The target was UPF0235 protein JJ873_06270, a small protein from Maricaulis sp. The site in question ran along its C-terminal helix and tail, and took in the end of a second helix and a nearby strand.

Target sequence: MFETGSGQLDVRVRVTPKSAADSVEGLHVGADGKSALALRVRALPDKGKANKAVIALFADWARCAKRDIDVVRGATARIKTLRVSGSADQLTRIRQQLEALTHER

Starting nanobody (VHH): QVQLQESGGGLVQAGGSLRLSCAASGNTSGIVLTGWYRQAPGKERELVASITRRGSTNYADSVKGRFTISRDNAKNTVYLQMNSLKPEDTAVYYCAAISRNELSRRRAGFDFFRYWGQGTQVTVSS

Predicted structure:
Amino acid sequence: MFETGSGQLDVRVRVTPKSAADSVEGLHVGADGKSALALRVRALPDKGKANKAVIALFADWARCAKRDIDVVRGATARIKTLRVSGSADQLTRIRQQLEALTHER
Amino acid sequence: QVQLQESGGGLVQAGGSLRLSCAASGNTSGIVLTGWYRQAPGKERELVASITRRGSTNYADSVKGRFTISRDNAKNTVYLQMNSLKPEDTAVYYCAAISRNELSRRRAGFDFFRYWGQGTQVTVSS
């Protein structure tokens, strides 16, 4: 679902556009066994609008600045990679928040 | 609904130790993330430490090596062991928590943590 770099965190998201609300929907596990953060956005599937809505939703959920989030993979795809820049403390907090969504066994 | 109650605050000399407790009651089975925040006079509230249900921990740089967060699942209680206390650790300490459902079904614009305690004062004298 996510990978850590120096000063950055890459997050895999699965986006459903044209929804009734902008909301975080938990984890989605794809056919390849890889998980992604499931997001719903009201924005239409039109490229820039959906990506802007995804950045805004994730920023609100993660409590970070929109300017620190880039779509680095999958700009025109349902599965996207968001790159979050920030301090080590901020990124660790966000990583922990993502880990809290994982299913307990 | 979940209620959080902090305890263990007080007055202590610099270099001393305190253990804070955050007891959760109510519908606690869904809580997946619990954190300690603190707010000193005139400053913004800041995250001190957090712990997941599975035991994963996170600390602010200012407390690493001095503070330890832990949990006792049987008592539905999260602890913050504070060692080597400094005057700058003086603050009201708040416990906060969120359930998996609240974390995974969040609409934009809502506060991240759903449940908060009343706060407990920690005062570290020189």

Each chain is numbered sequentially, so nanobody positions do not follow an antibody numbering scheme. All structures were computed, and every effect on binding is a prediction drawn from them rather than a measurement. In each round, a script made changes to the template, meaning the best design so far, and the variant was compared with that template. The starting nanobody could not be placed reliably on the target.

## Round 1: S104L

S104L, in CDR3, was expected to enhance affinity greatly. The nanobody now took up a defined position, with its Leu104 against the target's strand residues Val24, Glu25 and Gly26 and helix residue Leu101. Leucine probably supplied a hydrophobic anchor between strand and helix that the small, polar serine could not. This variant became the template.

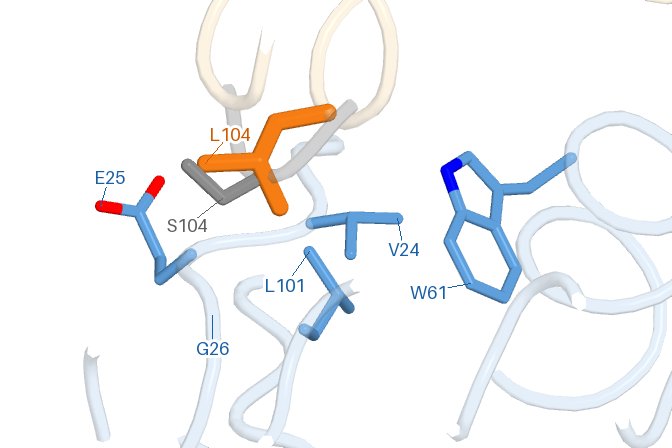
S104L is shown with the old side chain in gray, the new one in orange, and target Val24, Glu25, Gly26, Trp61 and Leu101 in blue. Each close-up shows one of several predicted models, with close polar atoms joined by dashes; the text goes by what most predictions agree on, which may be fewer bonds.

## Round 2: R106L/A108G

The CDR3 pair R106L/A108G was predicted to enhance affinity and was carried forward. Binder Arg106 had sat near target Arg63, so leucine, which only grazed target Trp61 and Gln97, may have helped by removing a repulsion. Binder Gly108 kept alanine's backbone hydrogen bonds to target Asp60 but not its packing, and binder Arg107 lost a salt bridge to that aspartate. Neither change could be credited alone.

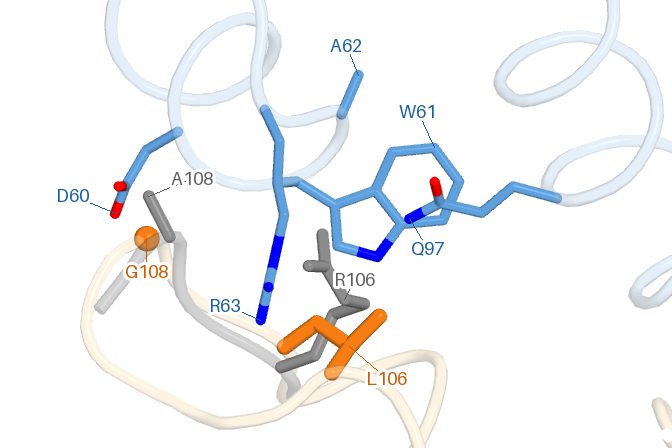
R106L/A108G is shown beside target Asp60, Trp61, Ala62, Arg63 and Gln97.

## Round 3: L33V/N58G

L33V/N58G left the expected affinity about the same, and the template stood. In CDR1, Leu33 had rested on target Gln96, whereas valine only brushed target Ala100. In CDR2, Asn58 had rested on target Thr92, which glycine scarcely reached. Apparently neither packing contact was essential.

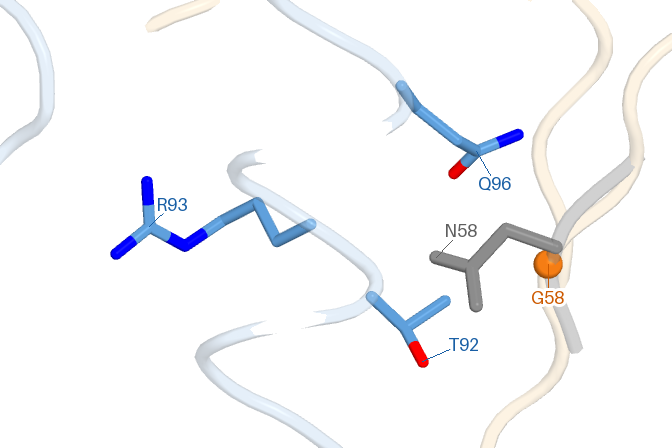
N58G is shown with target Thr92, Arg93 and Gln96.

## Round 4: L103P/G108Q

L103P/G108Q, both in CDR3, was expected to reduce affinity sharply and was discarded. In the template, binder Leu103 lay against target Gln97 and Leu101 and made a backbone hydrogen bond to target Trp61, while binder Gly108 bonded to target Asp60. The variant had no reliable binding mode. Proline lacks an amide hydrogen and glutamine lacks glycine's flexibility, so either could have disrupted the loop.

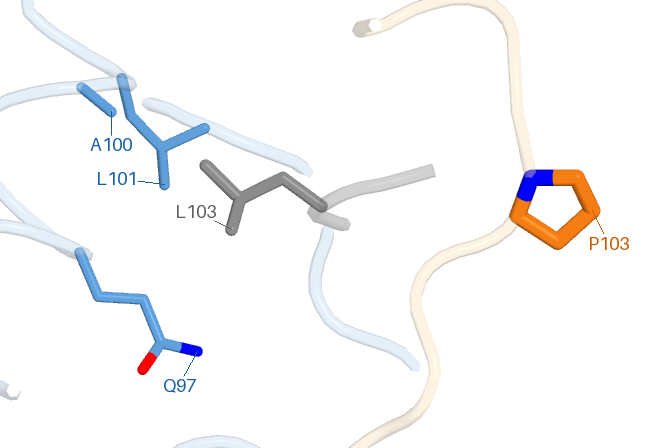
L103P is laid onto the earlier design's pose, beside target Gln97, Ala100 and Leu101.

## Round 5: N58D/G108A

With N58D/G108A, predicted affinity fell steeply, so the template was kept. Binder Asp58 gained a salt bridge to target Arg95, and binder Leu106 settled against target Asp60 and Trp61, but binder Ala108 lost glycine's hydrogen bonds to Asp60. That loss may have outweighed the gains. Alanine had made those same bonds before round 2, however, so its methyl group alone was not a sufficient explanation.

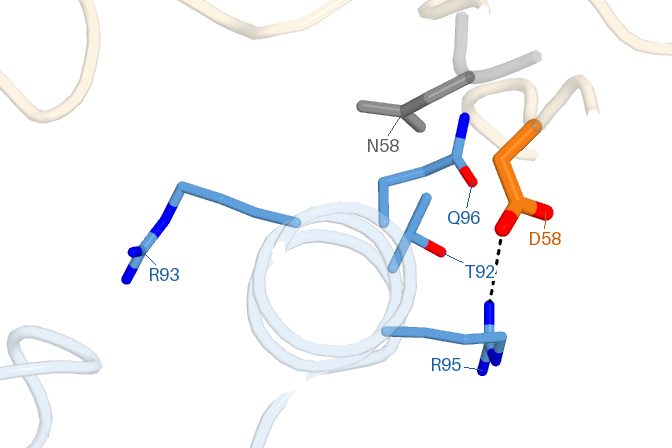
N58D is shown among target Thr92, Arg93, Arg95 and Gln96.

## Round 6: G108L/F110Y

G108L/F110Y, in CDR3, was expected to reduce affinity greatly and was dropped. Binder Leu108 leaned on target Asp60 without glycine's hydrogen bonds, and binder Tyr110 lost the backbone bond that phenylalanine had made to target Arg63. The backbone bond between binder Ser50 and target Gln96 also disappeared. New packing, including binder Leu106 against target Leu57, seemed a poor substitute for these bonds.

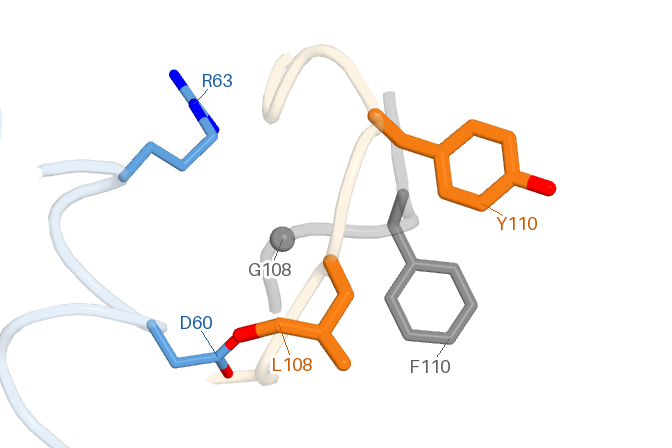
G108L/F110Y is shown next to target Asp60 and Arg63.

## Round 7: S56W/F110D

S56W/F110D was expected to enhance affinity and became the template. In CDR2, Trp56 preserved serine's hydrogen bonds to target Gln96 and Glu99 while spreading its ring over target Phe2, Arg95 and Glu99. That glutamate also gained a hydrogen bond from binder Thr52 and a salt bridge from binder Arg54.

In CDR3, Asp110 kept the backbone bond to target Arg63, which binder Leu106 now also contacted. A negative charge might suit that neighborhood, although no salt bridge appeared there. The extra surface buried by tryptophan was the more visible explanation, but the changes were not tested separately.

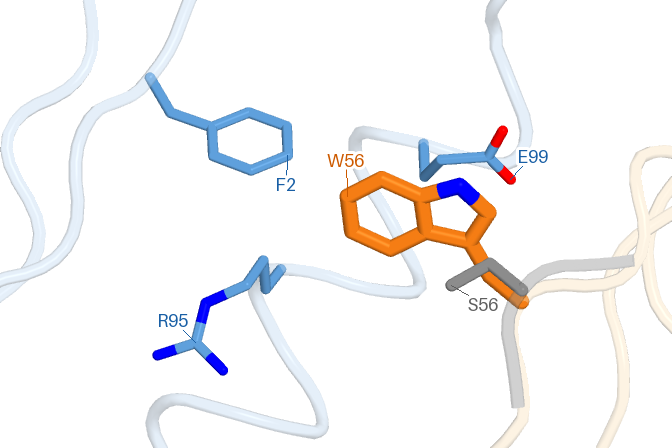
S56W is shown with target Phe2, Arg95 and Glu99.

## Round 8: R53Y

R53Y, in CDR2, made no appreciable difference to predicted affinity and was not kept. The arginine had no steady partner, whereas tyrosine lay against target His103. Binder Val32, Arg54 and Arg100 also picked up contacts with the target's tail, but Arg54 lost its salt bridge to target Glu99. Gains on the tail may have been offset by that loss on the helix.

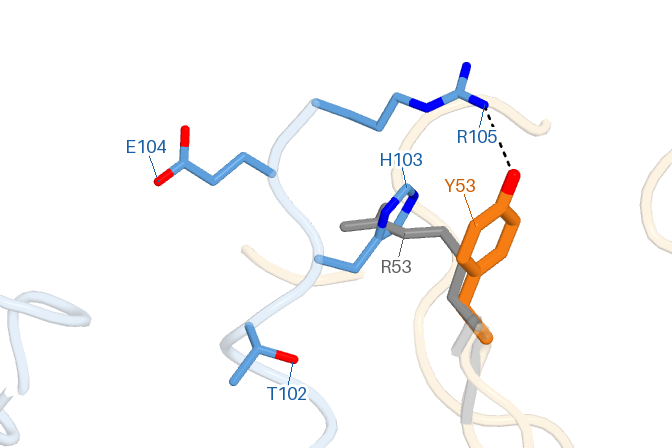
R53Y is shown beside target Thr102, His103, Glu104 and Arg105.

## Round 9: T52S/N58R

The CDR2 pair T52S/N58R was expected to leave affinity essentially unchanged, and the template remained. Binder Ser52 kept the hydrogen bond to target Glu99 but gave up threonine's packing along the helix, and binder Trp56 lost its own bond to that glutamate. Binder Arg58 formed a salt bridge with target Asp89 while approaching the like charge of target Arg93. These effects plausibly canceled.

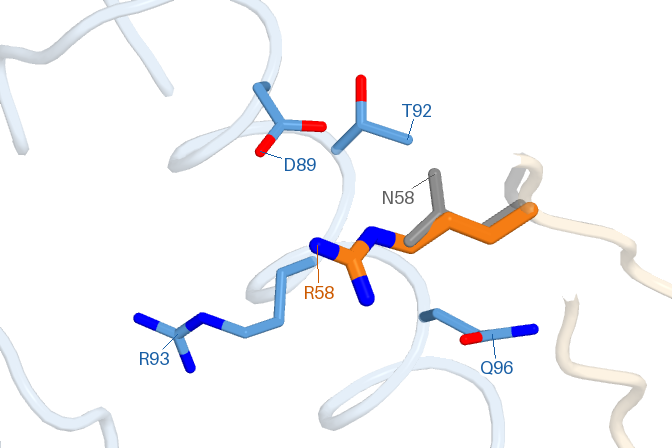
N58R is shown with target Asp89, Thr92, Arg93 and Gln96.

## Round 10: R53W/L103F

R53W/L103F was predicted to reduce affinity severely and was rejected. Locally it looked reasonable: binder Trp53 reached the target's tail, and binder Phe103 kept leucine's contacts while adding packing with target Trp61 and Ala100. However, binder Thr52 and Trp56 lost their hydrogen bonds to target Glu99, and Trp56 left target Phe2. The added bulk may have shifted CDR2 out of its seat.

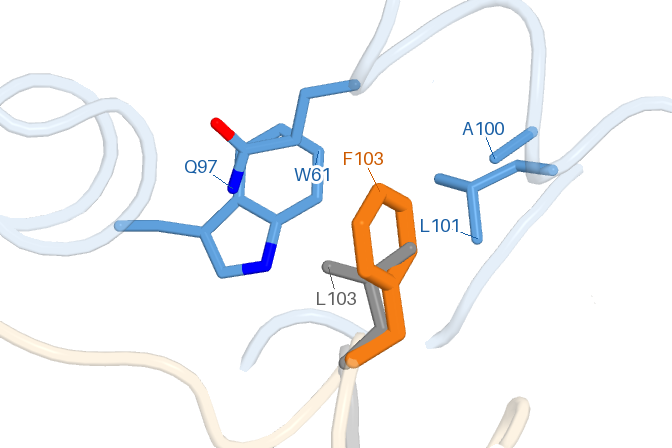
L103F is shown among target Trp61, Gln97, Ala100 and Leu101.

## Round 11: R100H/L106V

R100H/L106V, in CDR3, was expected to enhance affinity, and both changes were carried forward. Binder Arg100 had only skimmed the surface, whereas histidine rested against target Leu101. Binder Val106 made lighter contact with target Arg63 than leucine had. Elsewhere, the nanobody's framework Lys64 gained a salt bridge to target Asp89, and its Gly108 regained a main-chain hydrogen bond with target Asp60. The two shorter side chains may together have allowed a closer fit.

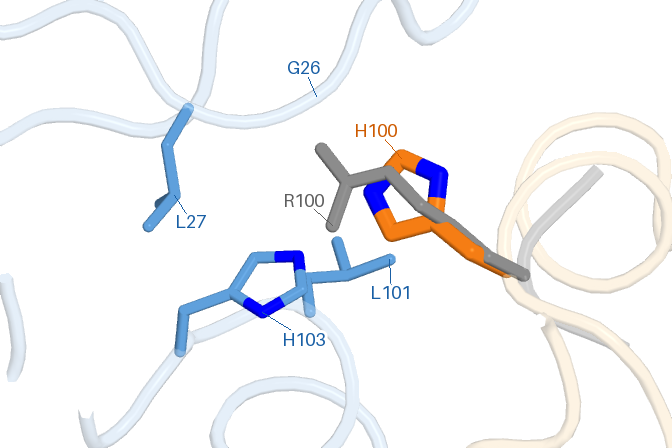
R100H is shown with target Gly26, Leu27, Leu101 and His103.

## Round 12: W56K/F112Q

For W56K/F112Q, the prediction was reduced affinity, so the template stayed. Binder Lys56 kept the backbone bond to target Gln96 but lost tryptophan's contacts with target Phe2 and Arg95. In CDR3, Gln112 traded phenylalanine's packing against target Arg63 and Gln97 for a hydrogen bond to the latter. The salt bridge from binder Lys64 also went. One or both aromatic rings probably covered surface that flexible, polar side chains could not.

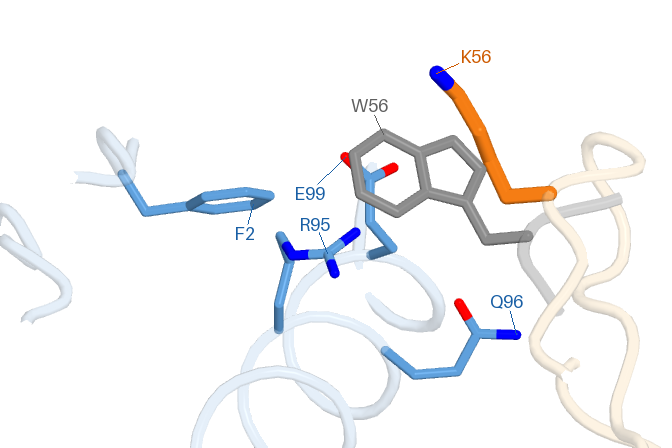
W56K is shown beside target Phe2, Arg95, Gln96 and Glu99.

## Round 13: L103V/L104V

L103V/L104V was expected to reduce affinity drastically and was set aside. Between them, the binder's two leucines had covered target Val24, Glu25, Gln97, Ala100 and Leu101, and with valines no dependable complex emerged. Valine is hydrophobic too, but it is shorter and branches next to the backbone, which suggested that reach and shape mattered at one or both positions.

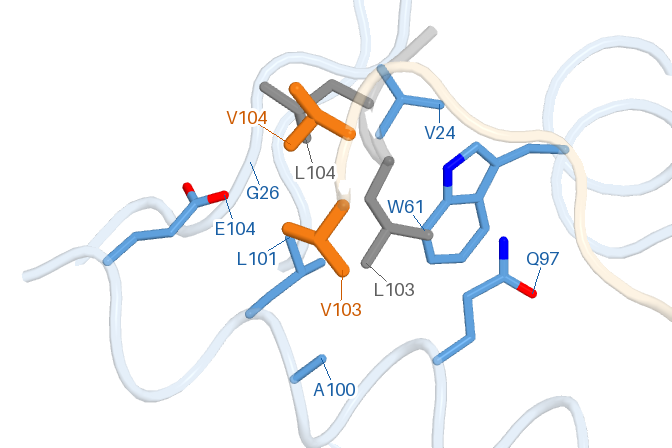
L103V/L104V is shown with target Val24, Gly26, Trp61, Gln97, Ala100, Leu101 and Glu104.

## Round 14: V32L/V106L

V32L/V106L brought a large reduction in expected affinity and was not adopted. In CDR1, Leu32 kept valine's contact with target Ala100 and reached target Glu104. Although CDR2 gained contacts, including some with the target's tail, binder Leu33 and Ser50 both let go of target Gln96. Binder Leu106 touched the target only lightly and had been tolerated in earlier templates, making the larger residue at position 32 the likelier cause.

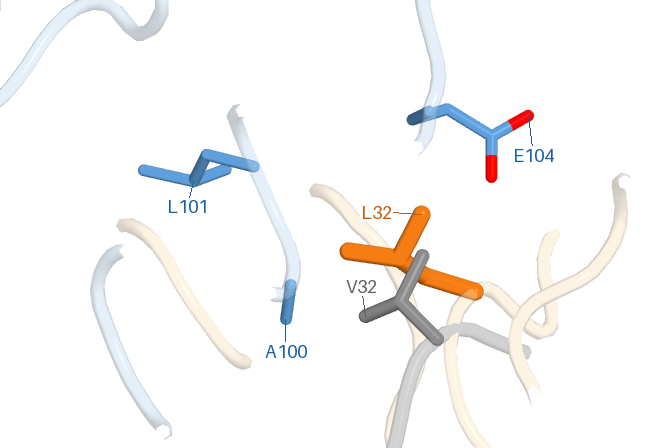
V32L is shown next to target Ala100, Leu101 and Glu104.

## Round 15: V32M

V32M on its own was expected to reduce affinity greatly, and valine was retained. Binder Val32 had sat directly against target Ala100, and the methionine variant could not be positioned with confidence. Taken with the leucine result, this suggested there was little room for a longer side chain between CDR1 and the helix.

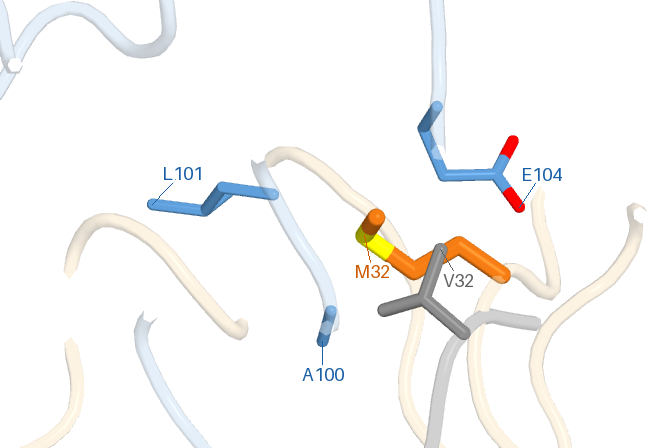
V32M is shown with target Ala100, Leu101 and Glu104.

## Round 16: R54Y

The CDR2 change R54Y was predicted to reduce affinity and was dropped. Arginine had formed a salt bridge with target Glu99 and a hydrogen bond with target Thr102. Tyrosine engaged target Thr102 and His103 but could not replace the charge pair. Binder Val32, Ser50 and Thr52 also lost contacts along the helix, so the cost may have reflected a wider loosening.

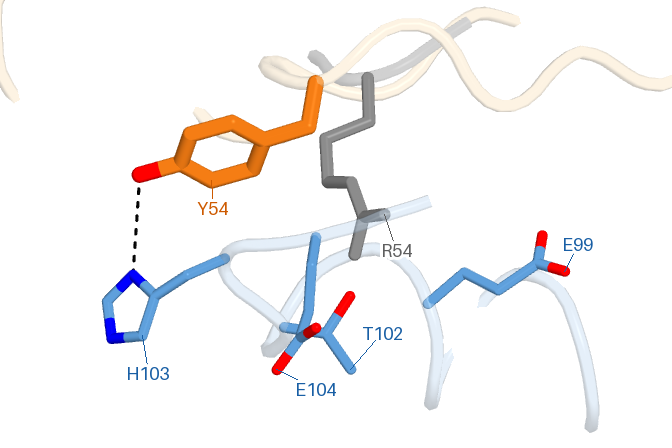
R54Y is shown beside target Glu99, Thr102, His103 and Glu104.

## Round 17: L103E

L103E was expected to reduce affinity sharply, leaving the template in place. Binder Leu103 had nestled among target Gln97, Ala100 and Leu101, and with glutamate no convincing binding mode remained. The likely reason was the cost of burying a carboxylate against a largely nonpolar patch.

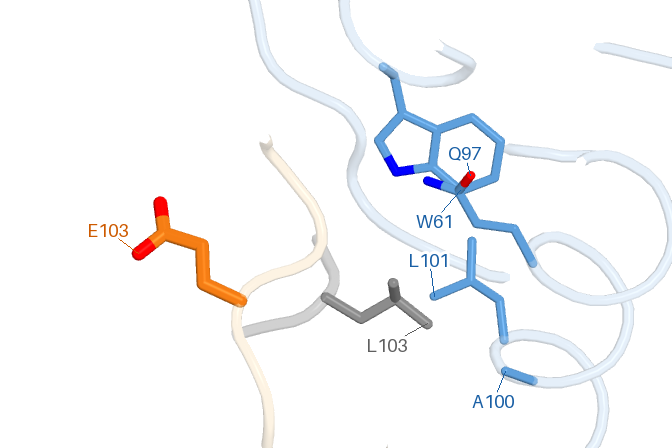
L103E is shown among target Trp61, Gln97, Ala100 and Leu101.

## Round 18: L103Y/V106Y

With L103Y/V106Y, expected affinity was greatly reduced, and neither change was kept. Binder Leu103 had fitted closely against the helix, while binder Val106 made only glancing contacts. The variant gave no trustworthy complex to inspect. Crowding at position 103 would agree with the phenylalanine result, though both aromatic replacements came with a second change.

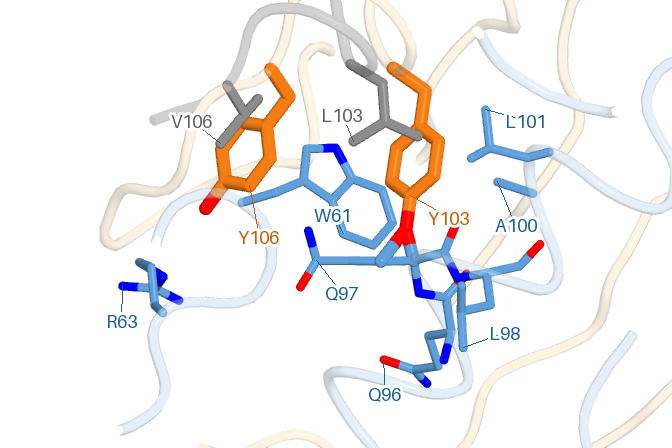
L103Y/V106Y is shown with target Trp61, Arg63, Gln96, Gln97, Leu98, Ala100 and Leu101.

## Round 19: R54S/T57D

R54S/T57D, in CDR2, was expected to have little effect on affinity, and the template was retained. Binder Ser54 replaced arginine's salt bridge to target Glu99 with a hydrogen bond and gave up its tail contacts. Binder Asp57, like threonine, scarcely met target Gln96. The salt bridge therefore seemed dispensable, perhaps because serine, unlike tyrosine, still engaged the glutamate.

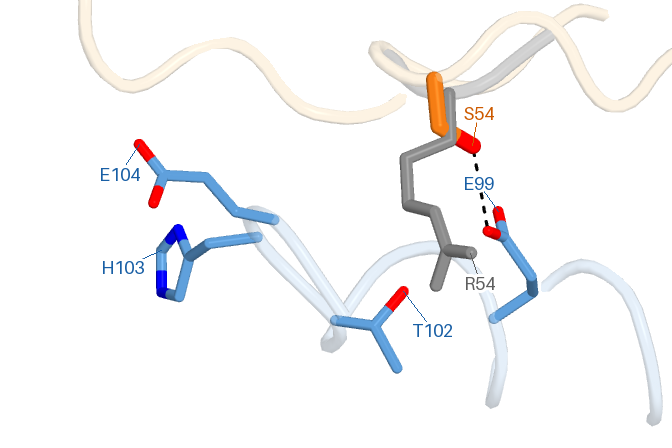
R54S is shown beside target Glu99, Thr102, His103 and Glu104.

## The resulting design

The best design was the template from round 11, which differed from the start by S56W/R100H/S104L/R106V/A108G/F110D. Together these changes were expected to enhance affinity greatly, and the interface was modeled with confidence.

Final sequence: QVQLQESGGGLVQAGGSLRLSCAASGNTSGIVLTGWYRQAPGKERELVASITRRGWTNYADSVKGRFTISRDNAKNTVYLQMNSLKPEDTAVYYCAAISHNELLRVRGGDDFFRYWGQGTQVTVSS

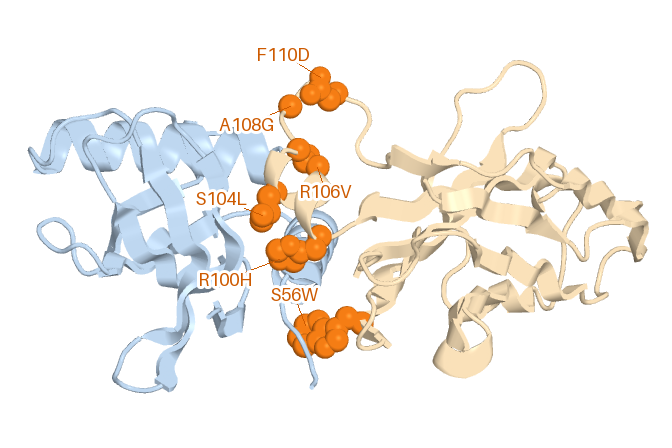
The whole final complex is shown with the target in pale blue, the binder in pale orange, and side chains that differ from the start as orange spheres.

## What the target wanted from a binder

Above all, the predictions favored a pair of leucines in CDR3, with binder Leu103 against target Gln97, Ala100 and Leu101, and binder Leu104 linking that helix to the strand at target Val24 and Glu25. Single changes supported both positions. Beside them, the favored designs had binder His100 on target Leu101, a modest, uncharged side chain at binder position 106, and backbone hydrogen bonds from binder Gly108 and Asp110 to target Asp60 and Arg63. Those preferences rested on paired changes, as did the case for aromatic rings at binder positions 56 and 112.

Along the C-terminal helix, the models favored a compact binder Val32 against target Ala100, with polar bonds from binder Ser50, Thr52, Arg54 and Trp56 to target Gln96 and Glu99. Binder positions 33, 53, 57 and 58 each tolerated at least one replacement, and serine was acceptable at 52 or 54.

The predictions argued against longer side chains at binder position 32 and a negative charge at 103. Every other variant that replaced Leu103 or Gly108 also fared much worse, though always alongside another change. Extra contacts with the target's tail brought no predicted benefit when bonds to target Gln96 or Glu99 were lost in exchange.